# Shaping a minibinder for L-dopachrome isomerase

The starting design is a helical minibinder of 94 residues that sits against L-dopachrome isomerase from Coniophora puteana.

Starting binder: SAELRRLLREHQKAAIEAAGEVFEPVKAAGFGRLSDGEIGALIKRIGKRYFKRFLRENPHPLSKSFSSLEMQLAVAFHLENLLRAAAGRPPLTS

Target: MPLVTLIHNVKVEDTRQLAVDFTNFISETVSKPVTAISLSIVHNPDFAFAATFEPACRLHIINLWNNSPENAVKWSAAFASFFELKLGVPKNRYHIAFEDPGPEYVGALGSTAAALEG

The binder's fourth helix forms the centre of the interface, with Leu69, Glu70 and Leu73 gathered around target Met1. On one side, helix 1 lies along target Glu28, Ser31 and Pro33. On the other, helix 2 reaches the target's tail, Ala115 to Gly118.

All structures and outcomes here are computed, and none has been tested by experiment. Each mutant is built on the best binder so far, called the template, and compared with it. Mutated residues always belong to the binder, and the residues they touch to the target.

## The flanks and the central helix

Does L8M/K44G weaken binding? Leu8 rests on target Pro33, while Lys44 hydrogen-bonds to the Ala115 backbone and leans on Leu116.

Result: No, predicted binding looks unaffected, and the template stays. Met8 spreads over target Ser31, Lys32 and Pro33, while Gly44 makes no lasting contact. A gain may offset a loss, or both may matter little.

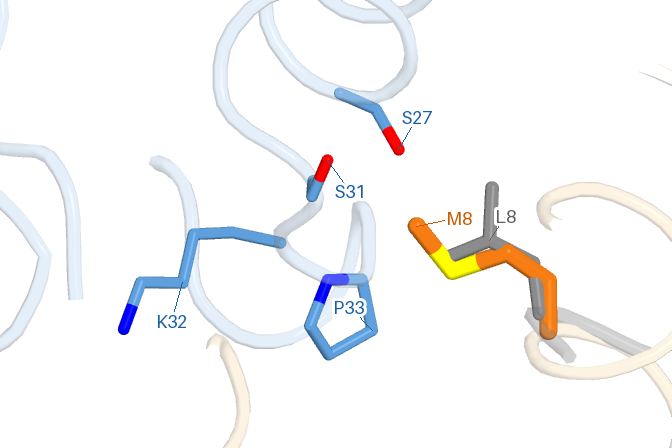
L8M beside target Ser31, Lys32 and Pro33, with the old side chain gray, the new one orange and the target blue. In every panel, a dashed line is a polar contact in that particular model; the discussion ignores those that don't recur across predictions.

How would you describe the impact of E70Q/L73I? Glu70 forms a salt bridge with target Lys32 and a hydrogen bond to the Met1 backbone. Leu73 touches Met1, Ala36 and Leu109.

Result: Negative, by prediction. Gln70 hydrogen-bonds to both partners but lacks the charge, and Ile73 no longer reaches target Ala36. Either loss could explain the decline.

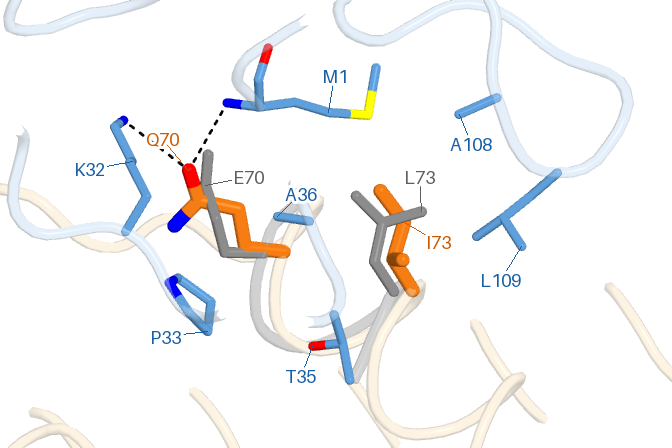
E70Q/L73I near target Met1, Lys32, Ala36 and Leu109.

What would L8Q/K48E/L69M/A74K do to target engagement? Leu8 touches target Pro33, Lys48 bonds to the Glu117 and Gly118 backbone, Leu69 sits against Met1 and Ala113, and Ala74 grazes Thr35.

Result: Far weaker engagement is predicted, with no reliable placement of the binder. A new negative charge near the target's acidic tail is one possible cause.

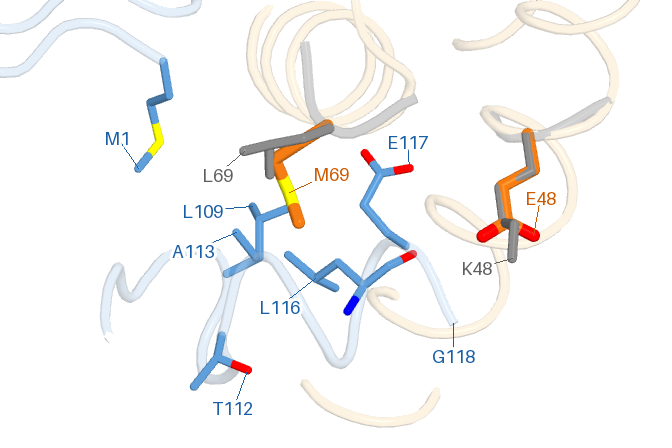
L69M and K48E overlaid on the template's pose, near target Met1, Ala113 and Glu117.

Should I prioritize S68D/E70P? Ser68 hydrogen-bonds to target Glu117 through both backbone and side chain, and Glu70 pairs with Lys32.

Result: No, predicted binding falls steeply, and the binder's position becomes uncertain. Aspartate may repel target Glu117, while proline removes the salt-bridging group and constrains the backbone.

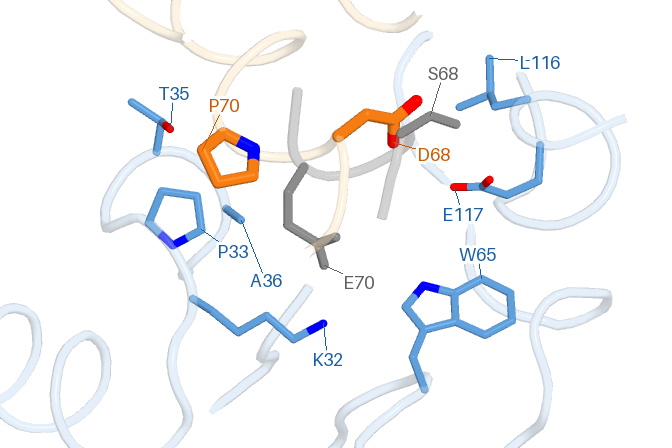
S68D/E70P overlaid on the template's pose, near target Lys32 and Glu117.

Does E70W/F77E weaken binding? Glu70 fits against target Lys32, Pro33 and Ala36, and Phe77 covers Thr35.

Result: Yes, greatly, according to the prediction, which yields no trustworthy arrangement. Tryptophan is probably ill suited to a site that pairs with a small charged group, and Glu77 gives up an aromatic surface.

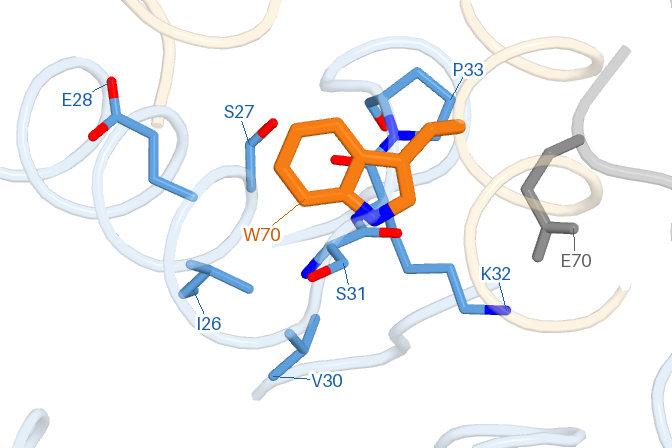
E70W overlaid on the template's pose, near target Ser31, Lys32 and Pro33.

What is the impact of L4V/A76S on binding? Leu4 lies against target Glu28 and Ser31, and Ala76 just brushes Leu109.

Result: Positive, by prediction, and this mutant becomes the template. Val4 and Ser76 keep the same partners. Binder Leu69 gains target Leu116, and binder Leu8 leaves Pro33, now lying against Glu28 and Lys32. The binder may settle differently, but the contacts do not clearly explain the gain.

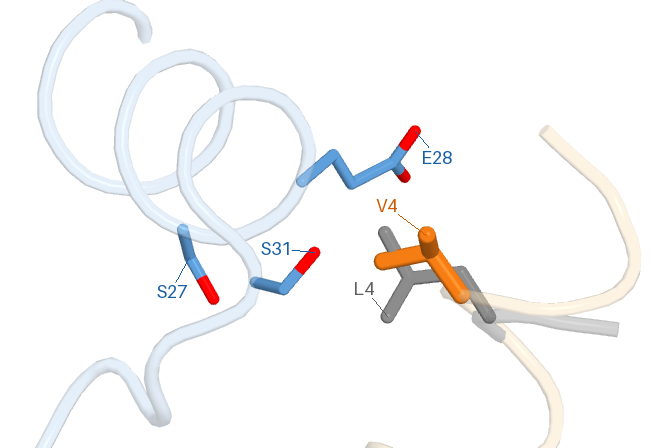
L4V beside target Ser27, Glu28 and Ser31.

What would you predict for E70L/Q72N? Glu70 links target Met1 and Lys32, and Gln72 hydrogen-bonds to the Leu116 backbone.

Result: Much weaker engagement is expected, and no dependable complex emerges. Leucine cannot make glutamate's polar contacts, and asparagine may be too short to reach the target backbone.

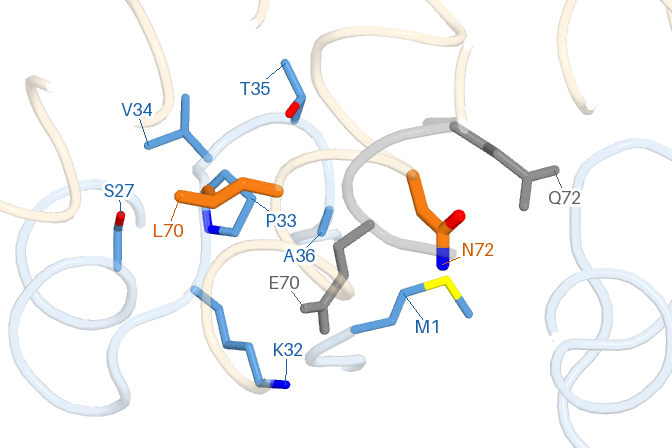
E70L/Q72N overlaid on the template's pose, near target Met1, Lys32 and Ala36.

## Helix 1 and the approach to helix 4

Is L8F/L62M worth prioritizing? Leu8 lies against target Glu28 and Lys32, while Leu62 only skims Ser31.

Result: No, computed binding drops sharply, leaving the pose in doubt. A rigid ring may not fit at position 8, where flexible methionine was tolerated, although Met62 could also contribute.

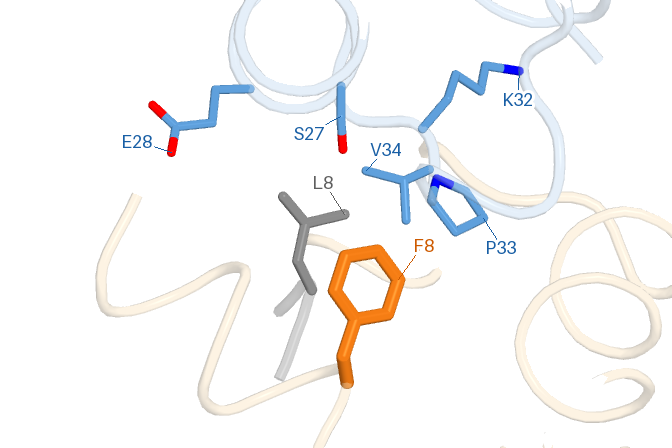
L8F beside target Glu28, Lys32 and Pro33.

Does R5E/K44R/Q72V/L73V weaken binding? Arg5 forms a salt bridge with target Glu28, Lys44 and Gln72 bond to the tail's backbone, and Leu73 touches Met1, Ala36 and Leu109.

Result: Yes, by a wide margin in the prediction. Glu5 faces the like charge of target Glu28, Arg44 and Val72 lack the backbone bonds, and Val73 misses Ala36. Losses on both flanks and in the centre probably add up.

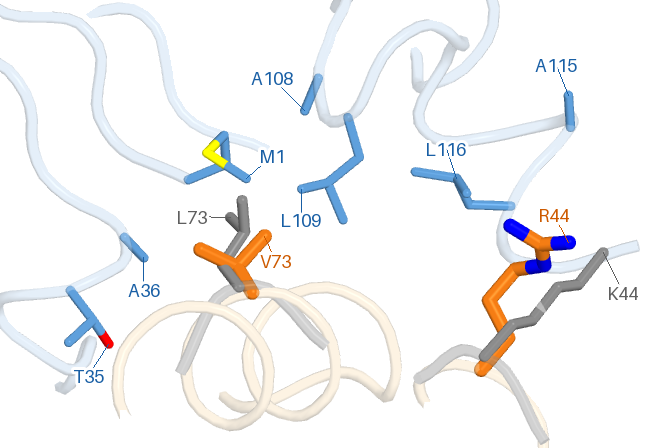
L73V and K44R near target Met1, Ala36, Leu109 and Leu116.

How would you describe the impact of L8W/S67N/S68H/Q72E? Leu8 touches target Glu28 and Lys32. Ser67 hydrogen-bonds to Trp65 and Glu117, Ser68 to Glu117, and Gln72 to the Leu116 backbone.

Result: Strongly negative as modelled, with no settled binding position. Tryptophan may crowd position 8, and a charged Glu72 cannot donate a hydrogen bond as glutamine does.

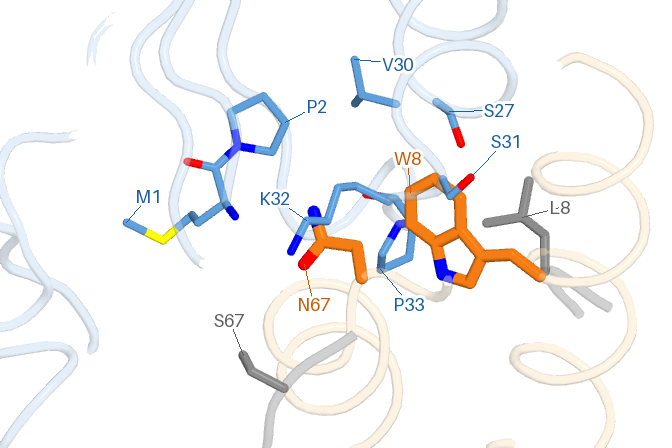
L8W and S67N overlaid on the template's pose, near target Met1, Lys32 and Pro33.

What would S68N/E70Q mean for engagement? Ser68 bonds to target Glu117, and Glu70 to Met1 and Lys32.

Result: Far weaker engagement is predicted, and the binder cannot be placed with confidence. Both mutants carrying Gln70 fall behind, which suggests that the charge matters, though neither isolates it.

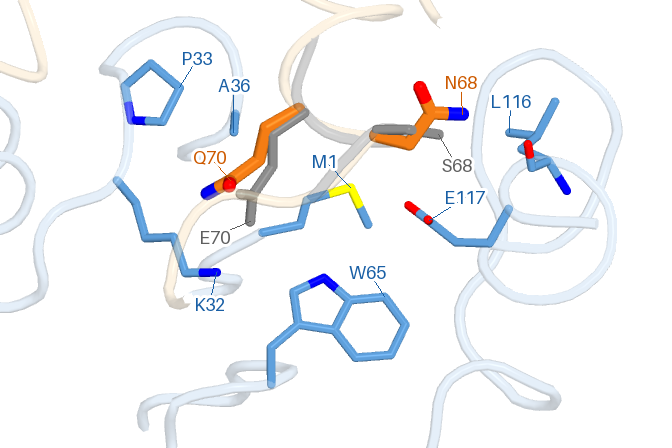
S68N/E70Q overlaid on the template's pose, near target Met1, Lys32 and Glu117.

Should I prioritize K48N/S67Y? Lys48 reaches the backbone of target Glu117 and Gly118, and Ser67 nestles against Trp65, bonding to it and to Glu117.

Result: No, expected binding is much poorer, with no clear docking position. Tyrosine may overfill the space beside target Trp65, and asparagine lacks lysine's reach and charge.

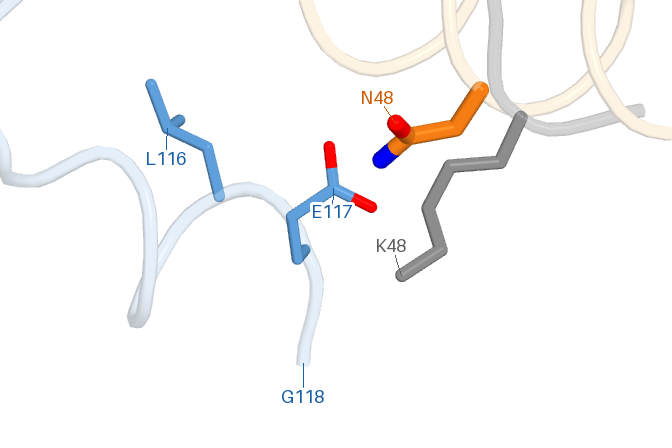
K48N overlaid on the template's pose, near target Leu116, Glu117 and Gly118.

Does L8Y/K44R/F66I/E70D weaken binding? Leu8 touches target Glu28 and Lys32, Lys44 holds Ala115 and Leu116, Phe66 covers Ser31 and Pro33, and Glu70 links Met1 and Lys32.

Result: Yes, the predicted loss is large and the pose unreliable. Aspartate keeps the charge but may fall short of its partners. Adding a ring at position 8 or removing one at 66 could be equally responsible.

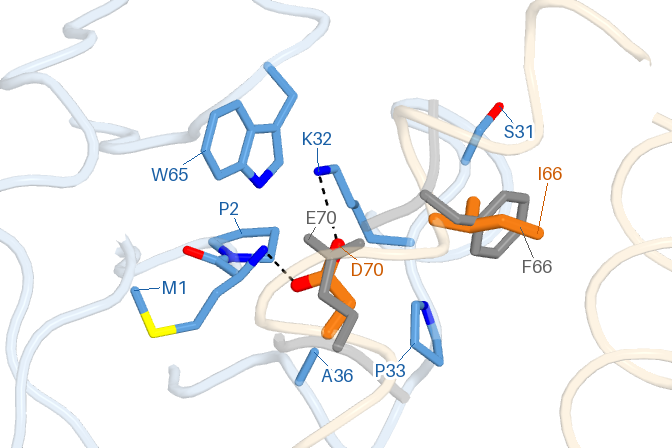
E70D and F66I near target Met1, Ser31, Lys32 and Pro33.

What impact does K44P/F66E have? Lys44 contacts target Ala115 and Leu116, and Phe66 lies over Ser31 and Pro33.

Result: A heavily negative one is computed, without a credible pose. Since glycine was tolerated at position 44, the likelier causes are proline distorting helix 2 or a charge replacing the ring against target Pro33.

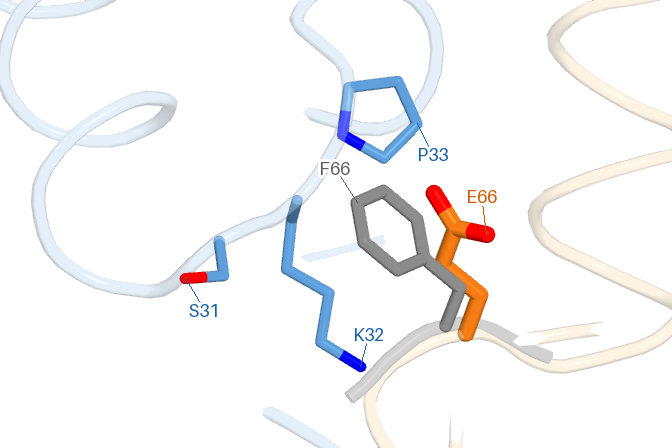
F66E beside target Ser31, Lys32 and Pro33.

## Helix 4 and the pocket beside target Met1

What is the consequence of S68G/L69F for engagement? Ser68 bonds to target Glu117, and Leu69 touches Met1, Ala113 and Leu116.

Result: Little change is predicted, so the template stays. Phe69 extends its packing to target Trp65, Ala108 and Glu117. However, position 68 keeps only its backbone bond, and binder Ser67 loses its hydrogen bonds. These changes may cancel.

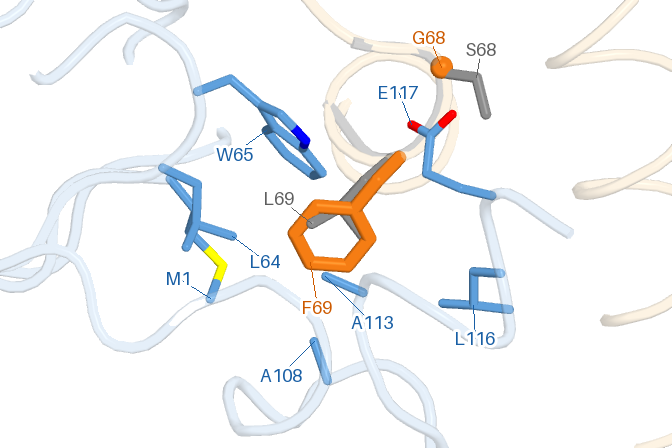
S68G/L69F near target Met1, Trp65, Ala108 and Glu117.

Should I prioritize H11F/D36E/S68L/L69F? His11 rests on target Pro33, Asp36 has no stable partner, Ser68 bonds to Glu117, and Leu69 touches Met1, Ala113 and Leu116.

Result: Yes, predicted binding rises, and this becomes the template. Phe69 adds packing against target Leu64, Trp65, Val106, Ala108 and Glu117. Leu68 keeps the backbone bond, Phe11 stays on Pro33, and Glu36 remains free. Binder Lys44 bonds further along the target's tail as Lys48 lets go. Fuller pocket filling plausibly helps, but Phe69 brought no net gain alongside Gly68, so no single mutation can take the credit.

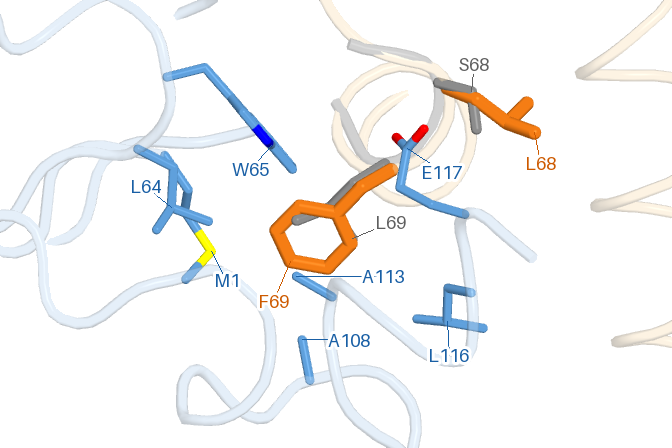
L69F and S68L near target Met1, Leu64, Trp65 and Glu117.

Does R5I/K44V/F69I/A74S weaken binding? Arg5 pairs with target Glu28, Lys44 bonds along the tail, Phe69 fills the pocket, and Ala74 lightly meets Thr35.

Result: Yes, modelled binding is far weaker, with no convincing pose. Ile5 and Val44 cannot make the former polar contacts, and Ile69 probably leaves part of the pocket empty.

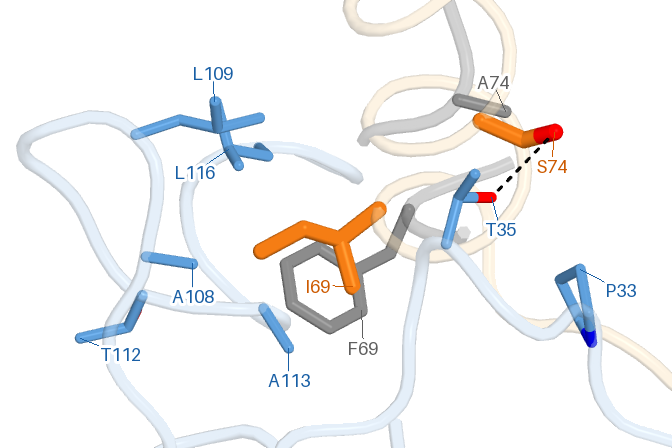
F69I and A74S near target Thr35, Ala108, Ala113 and Leu116.

How would you describe the impact of V4T/F69Y/E70L/S76F? Val4 touches target Glu28 and Ser31, Phe69 reaches Leu64 and Val106 in the pocket, Glu70 links Met1 and Lys32, and Ser76 grazes Leu109.

Result: Strongly negative, by prediction. Thr4 gains a hydrogen bond to target Ser31 and Phe76 settles on Leu109, but Tyr69 misses Leu64 and Val106, and Leu70 forfeits the salt bridge and the Met1 bond. The additions at the edges apparently cannot repay the central losses.

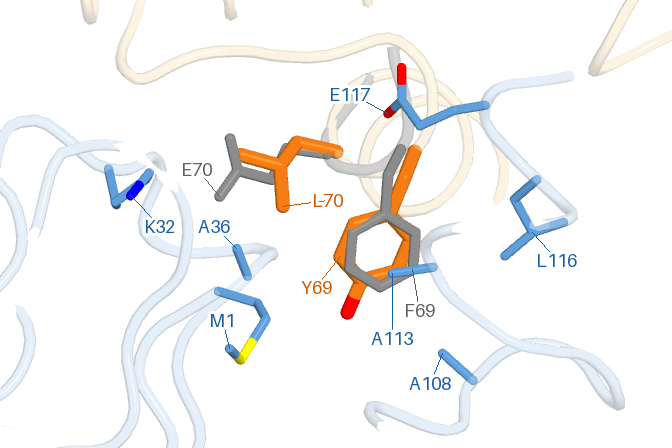
F69Y and E70L near target Met1, Lys32 and Ala113.

What would Q72N/A74G do to engagement? Gln72 lies against target Leu116 and bonds to its backbone, while Ala74 scarcely meets Thr35.

Result: Weaker engagement is predicted. Asn72 only brushes target Leu109 and Leu116, and binder Lys44 also loses its bond to Leu116. The shorter amide seems unable to span the gap, and glycine may loosen the helix.

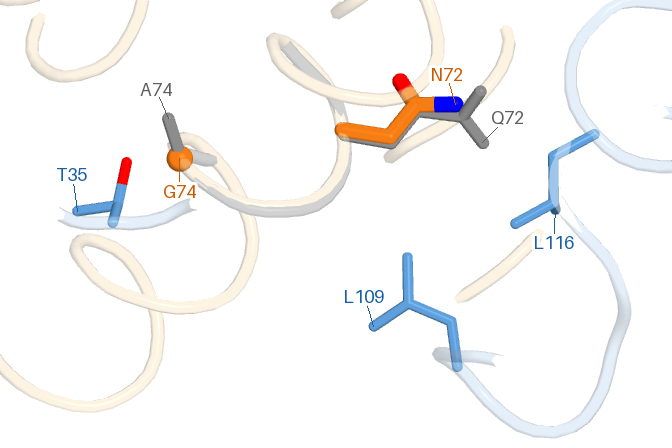
Q72N/A74G near target Thr35, Leu109 and Leu116.

## The whole interface

The best design carries L4V/H11F/D36E/S68L/L69F/A76S. It is predicted to bind far better than the start, with a confidently modelled interface.

Final binder: SAEVRRLLREFQKAAIEAAGEVFEPVKAAGFGRLSEGEIGALIKRIGKRYFKRFLRENPHPLSKSFSLFEMQLAVSFHLENLLRAAAGRPPLTS

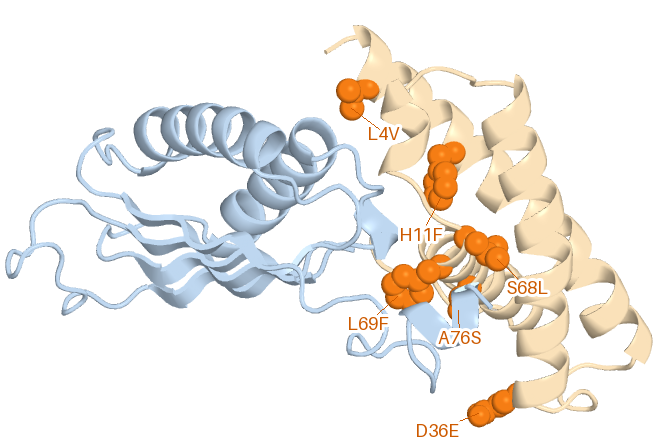
The final complex, with the target pale blue, the binder pale orange and the side chains that differ from the start as orange spheres.

The predictions favor a binder anchored by helix 4, although mutations always came in groups, so each preference is an inference. Position 70 calls for glutamate to link target Lys32 and the Met1 backbone, and every mutant replacing it fares worse. Phenylalanine at 69, in the company of Leu68, fills the neighbouring nonpolar pocket most fully. Gln72 has the length to reach the backbone of target Leu116, and Leu73 reaches target Ala36 where isoleucine and valine do not. The backbone at binder positions 68 and 69 holds target Glu117, so the serine hydroxyl at 68 appears dispensable.

On the flanks, the favored design keeps Arg5 opposite target Glu28, Lys44 along the target's tail, and a small residue at 67 beside target Trp65. Aromatic rings at 11 and 66 cover target Pro33, and another at 77 covers Thr35. The predictions argue against rings at position 8, shorter side chains at 70, 72 and 73, proline in the contacting helices, and acidic residues facing target Glu28 or Glu117.